Tuning a minibinder against a GNAT acetyltransferase domain

The target is a GNAT acetyltransferase domain-containing protein from Gammaproteobacteria. Its site combines a polar pocket, framed by strands and loops, with a partly hydrophobic surface near the N-terminus. All structures and outcomes here come from computer prediction, and none has been measured.

Target sequence: MEFQQYTSEHRTKCVEVFDSNIGKYFDLSEREEFIAFLDSLNESGDYYVYVKDNRVLACGGIGVNSTVASLDWGVVHRDLHGQGLGTNLTDFRLVRLKANSAIDVVKIETSQHTEGFYKKRGFMTTKVVKNGFGEGIDCVSMEYRVAL

Starting binder, 91 residues: DEDRYYNEDGERRTRNADGDEGDDADDENNPFAGIAAYYAAYIKMAQSMSTKELKKLKKYFKEQGLNYSAEYLIVRDELRLQERAERRASQ

A long binder loop runs through the pocket, while the binder's first and third helices rest on the neighboring surface. Each trial applies one or more swaps to the parent sequence, the best design so far.

Trial 1 makes Y39L in the binder's first helix. The tyrosine lies against target F3 and F92 and hydrogen-bonds to the F3 backbone. The swap is computed to be unfavorable, and no reliable bound structure emerges. Leucine lacks both the ring and the hydroxyl, so either loss could be responsible.

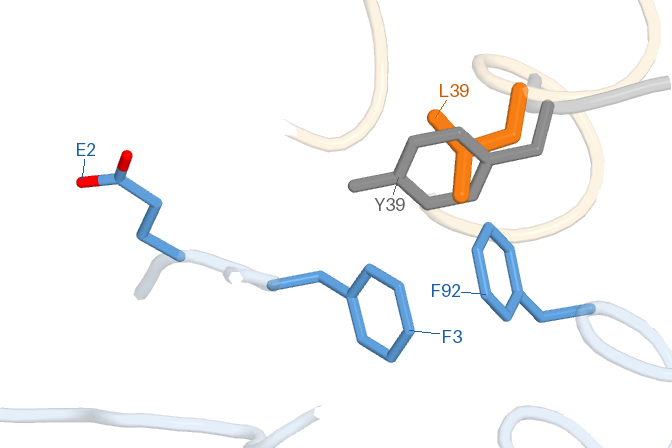
Y39L beside target E2, F3 and F92, with the old side chain gray, the new one orange and target residues blue. Here and below, any dashes link polar atoms that lie close in one sampled model; some don't hold up in repeat predictions, and the text doesn't count them.

Trial 2 combines G19M+D24H+Y39I. Binder G19 grazes target T114 and F117, D24 brushes the G82 to G84 loop, and Y39 holds target F3 and F92. The set is predicted to be severely damaging, leaving the binder's placement uncertain. Losing the tyrosine again probably contributes, though the other swaps may add to the cost.

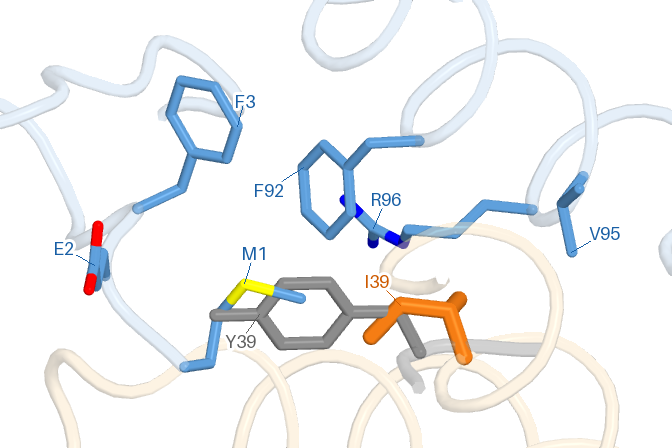
Y39I with target F3, F92 and their neighbors.

Trial 3 is Y5W+N16V+A36Q. Binder Y5 rests on target A36 and F37, and binder A36 meets target N88 and D91. Binder N16 hydrogen-bonds to target R93 and the backbones of L71 and G74. This variant is inferior by the score and yields no dependable complex. Valine cannot make asparagine's side-chain hydrogen bonds, a plausible cause that is not tested alone.

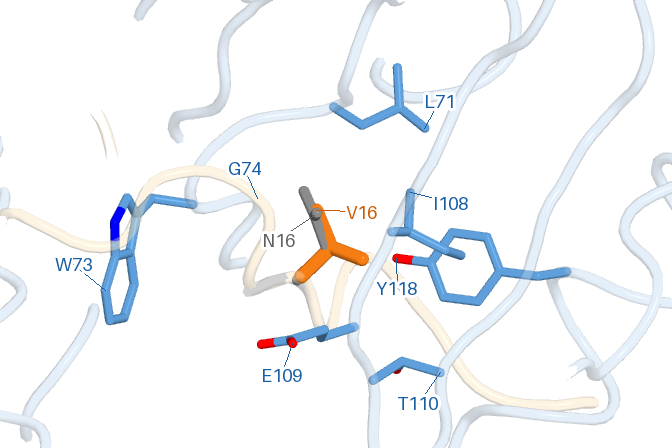
N16V among target L71, W73, G74, E109 and T110.

Trial 4 introduces Y5M+D18S+D77W. Binder Y5 touches target A36 and F37, D18 bonds to target T90, Y118 and R93, and D77 pairs with target R96. The combination is computed to be strongly unfavorable, with no trustworthy binding geometry. It removes two carboxylates that face arginines, which may explain the drop, but the swaps cannot be separated.

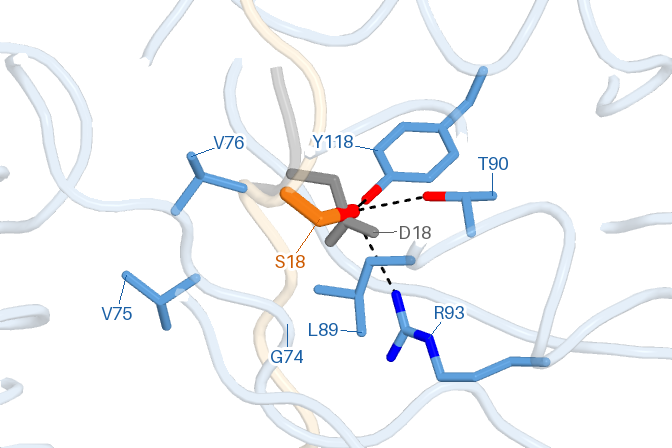
D18S near target T90, R93 and Y118.

Trial 5 tests R76K in the third helix, where the arginine forms a salt bridge with target D46 and sits close to the positive R96. The swap is predicted to be tolerated, without gain. Lysine only grazes target S44. Perhaps losing the attraction is offset by relieving the repulsion.

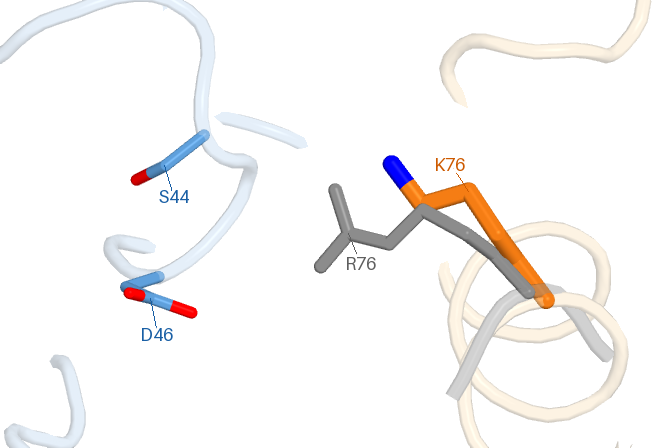
R76K near target S44 and D46.

Trial 6 makes F32Y, at a loop position nestled against target Y50, Q83, G84 and L85. The computed effect is neutral. Tyrosine keeps those contacts and the backbone hydrogen bond to target N88, so the added hydroxyl seems to fit without contributing.

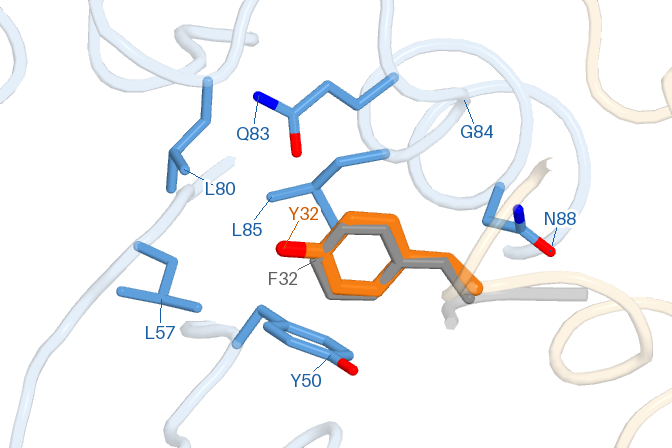
F32Y beside target Y50, Q83, G84, L85 and N88.

Trial 7 applies T14S. The threonine touches target S70 and I108 and bonds to the E109 backbone. The score is essentially unchanged. Serine loses the packing but keeps the main-chain pairing with E109 and bonds to the backbone of target K107, suggesting that the methyl group is dispensable.

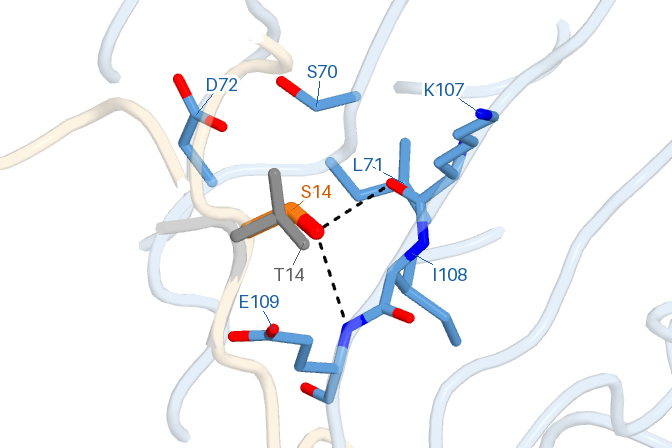
T14S along target S70, K107, I108 and E109.

Trial 8 brings R12F+A25P+A33V. Binder R12 pairs with target D72, while A25 and A33 skim target G84 and N88, respectively. Together they are predicted to be tolerated, no more. Phenylalanine settles on target A36, proline meets T87 and R121, and valine remains peripheral. Either the new packing compensates or the lost salt bridge is worth little.

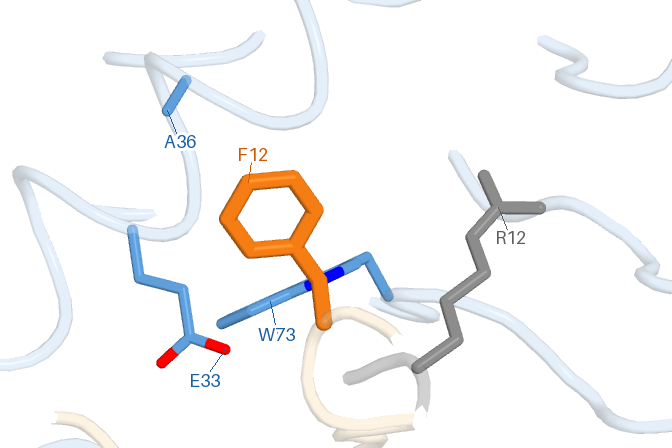
R12F near target E33, A36 and W73, with the old binder superimposed on the new pose.

Trial 9 is E11A+E21F+Y68D. Binder E11 lies just within reach of target K107, E21 contacts target G116 and K120, and Y68 leans on target Q4 while pairing with the Q5 backbone. The result is computed to be unfavorable, and the binder cannot be placed with confidence. With no contacts to inspect, the cause remains open.

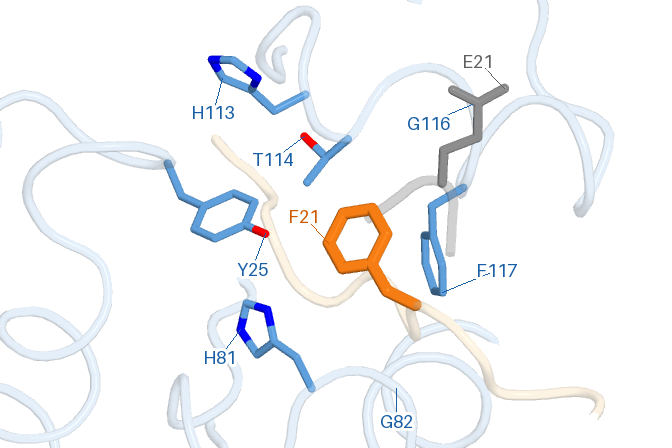
E21F near target T114, G116 and F117, with the variant superimposed on the earlier design's pose.

Trial 10 makes A36G in the first helix. The alanine touches target D91, and its backbone bonds to N88. No real change is predicted. Glycine keeps that hydrogen bond, which probably matters more than the methyl contact.

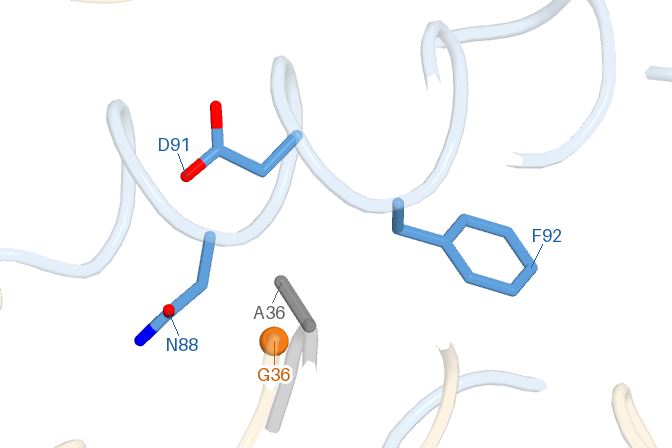
A36G beside target N88, D91 and F92.

Trial 11 combines I35T+Q47E+L66V. Binder I35 fits against target F3, Y50 and N88, Q47 grazes target A99, and L66 covers target M1. By the score, the variant is inferior. Threonine loses Y50, valine loses M1, and glutamate stays marginal. Thinner hydrophobic packing is the likely cost, although no single swap can be blamed.

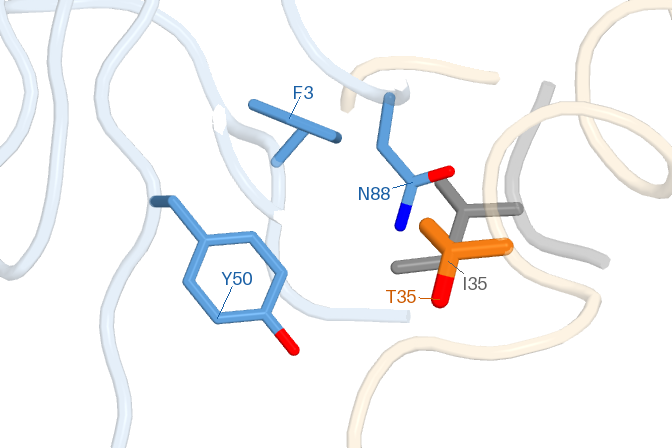
I35T with target F3, Y50 and N88.

Trial 12 tests R12H+R13Y+I43A. Binder R12 pairs with target D72, R13 pairs with target E33 and E109 and touches W73, and I43 rests on target V95 and R96. The set is predicted to be tolerated, level with the parent sequence. Neither histidine nor tyrosine holds a lasting contact, and alanine scarcely reaches V95. These salt bridges apparently add little, perhaps because water competes for them.

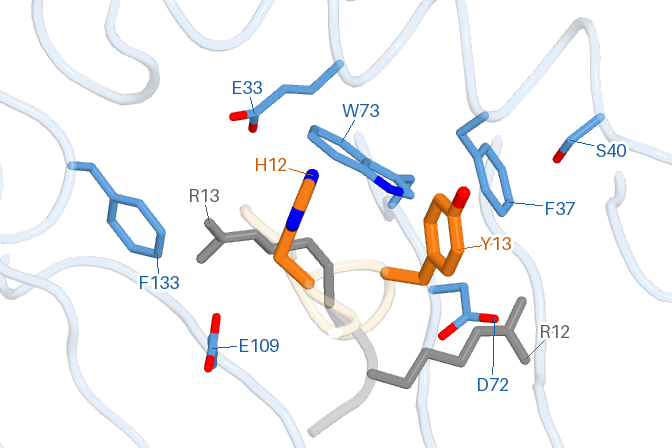
R13Y and R12H near target E33, D72, W73 and E109.

Trial 13 introduces Y5F+N67Q+Y68R. Binder Y5 lies on target A36 and F37, N67 brushes target Q5, and Y68 contacts target Q4 and Q5. The combination is computed to be favorable and becomes the parent sequence. Phenylalanine shifts to target E33, and glutamine makes no persistent contact. Arginine keeps the backbone pairing, adds a hydrogen bond to target Q5 and reaches T7. A long hydrogen-bond donor may suit this polar edge, as the short aspartate in trial 9 may not, but neither is tested alone.

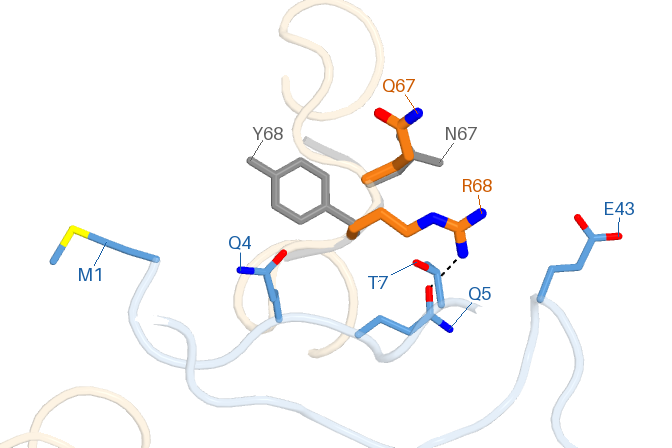
Y68R and N67Q near target Q4, Q5, T7 and E43.

Trial 14 makes L73D in the third helix, where leucine now touches target Q5 and Y48. The swap is predicted to be highly advantageous and is carried forward. Aspartate retains both contacts and hydrogen-bonds to both residues, while binder A70 gains packing on Y48 and I74 on target R96. Satisfying the amide and hydroxyl that leucine merely covers appears to outweigh repulsion from nearby target D46.

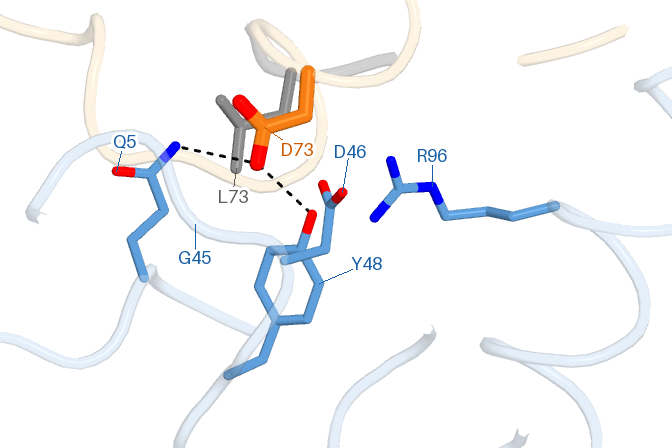
L73D among target Q5, D46, Y48 and R96.

Trial 15 is D20W+F32L+R76M. Binder D20 bonds to target Y25, F32 sits against target Y50 and the L80 to L85 stretch, and R76 pairs with target D46. The variant is far inferior by the score. Tryptophan trades the hydrogen bond for packing on target Y25, H81 and T114, leucine shifts toward E2 and F3, and methionine disengages. Binder A17 and D18 also lose hydrogen bonds to target Y118 and T90, respectively, so a disturbed pocket loop may be the cost, whichever swap causes it.

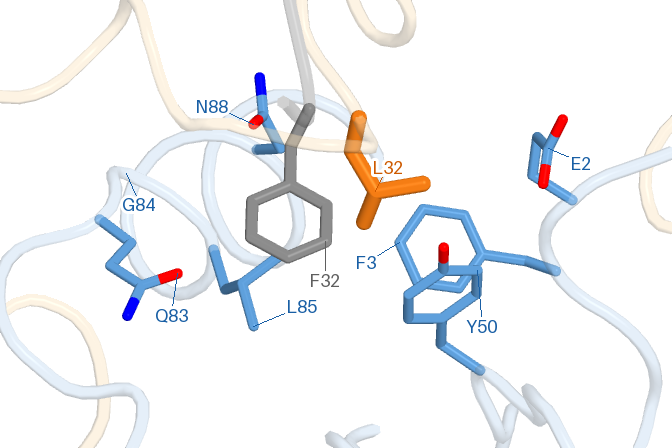
F32L beside target E2, F3, Y50, L85 and N88.

Trial 16 applies D24N to an aspartate that only skims target G84. Its computed effect is negligible, and the parent sequence stays. Asparagine gains a backbone hydrogen bond with target G82, while binder D18 loses contact with target L89. The charge here seems unimportant.

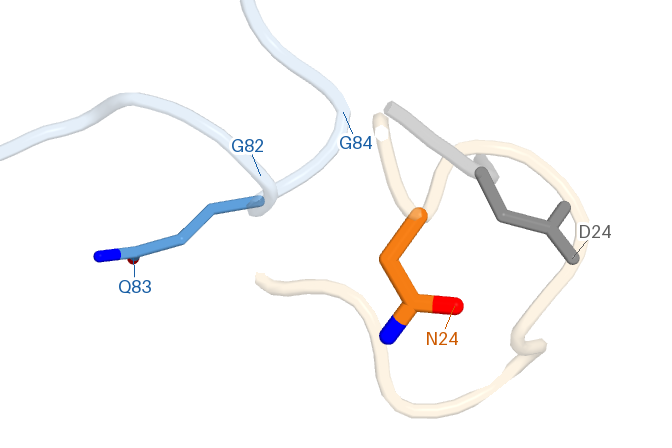
D24N beside target G82, Q83 and G84.

Trial 17 combines R4A+D9K+D24N. Binder R4 grazes target E33, D9 has no lasting partner, and D24 skims target G84. The set is predicted to be advantageous and is kept. Lysine touches target S40 and bonds to its backbone, alanine lies loosely near target V68, S70 and K107, and asparagine holds no stable contact. Binder N7 also gains a bond to S40, and E11 settles on target A36 and F37. Since D24N alone is neutral, the gain probably involves one or both of the other swaps reseating the binder's N-terminal loop.

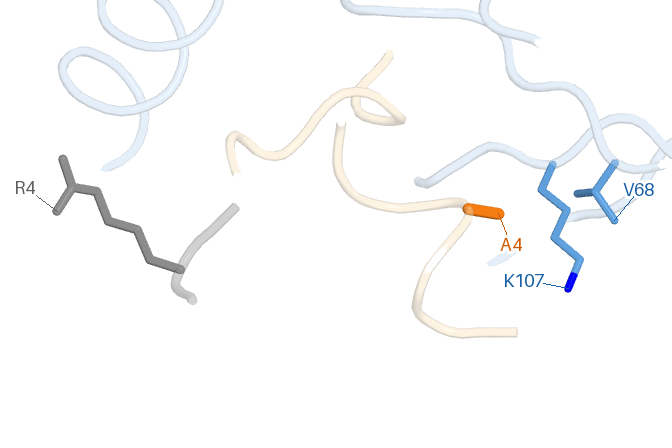
R4A near target V68 and K107, with the old binder superimposed on the new pose.

The best design carries R4A+Y5F+D9K+D24N+N67Q+Y68R+L73D. It is far superior to the start by the score, and its interface is predicted with confidence.

Final sequence: DEDAFYNEKGERRTRNADGDEGDNADDENNPFAGIAAYYAAYIKMAQSMSTKELKKLKKYFKEQGLQRSAEYDIVRDELRLQERAERRASQ

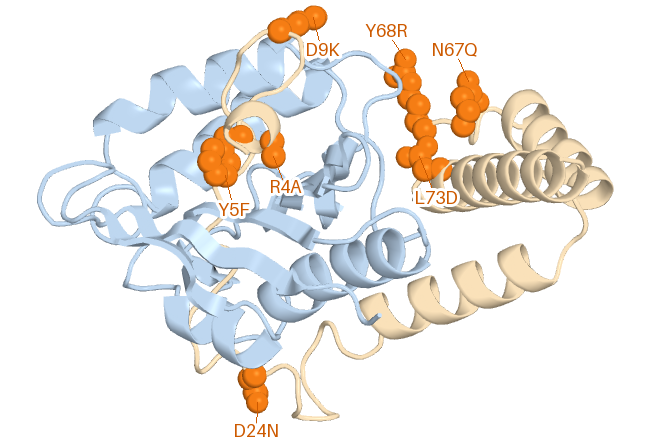
The final complex, with the target pale blue, the binder pale orange and side chains that differ from the start as orange spheres.

In the pocket, the predictions favor a polar binder loop with its hydrogen bonds intact. Binder residues 14 to 17 pair with the backbones of target W73, G74 and E109, N16 bonds to target L71 and R93, and D18 engages target T90, R93 and Y118. Valine at 16, serine at 18 and tryptophan at 20 each appear in unfavorable combinations, so they warrant caution, though none is isolated.

Around target F3, Y50 and F92, the predictions favor keeping tyrosine at binder 39, an aromatic ring at 32, and full-sized hydrophobic residues at 35 and 66. The evidence is firmest at 39, where leucine alone is computed to be unfavorable.

Beside target Q5 and Y48, they favor hydrogen bonding over purely hydrophobic cover. Aspartate at binder 73 gives the clearest predicted gain, while arginine at 68 and lysine at 9, the latter facing target S40, belong to favorable combinations. Binder positions 12, 13 and 43 look permissive, as do modest changes at 14, 24, 36 and 76, so a salt bridge in the model is not always essential.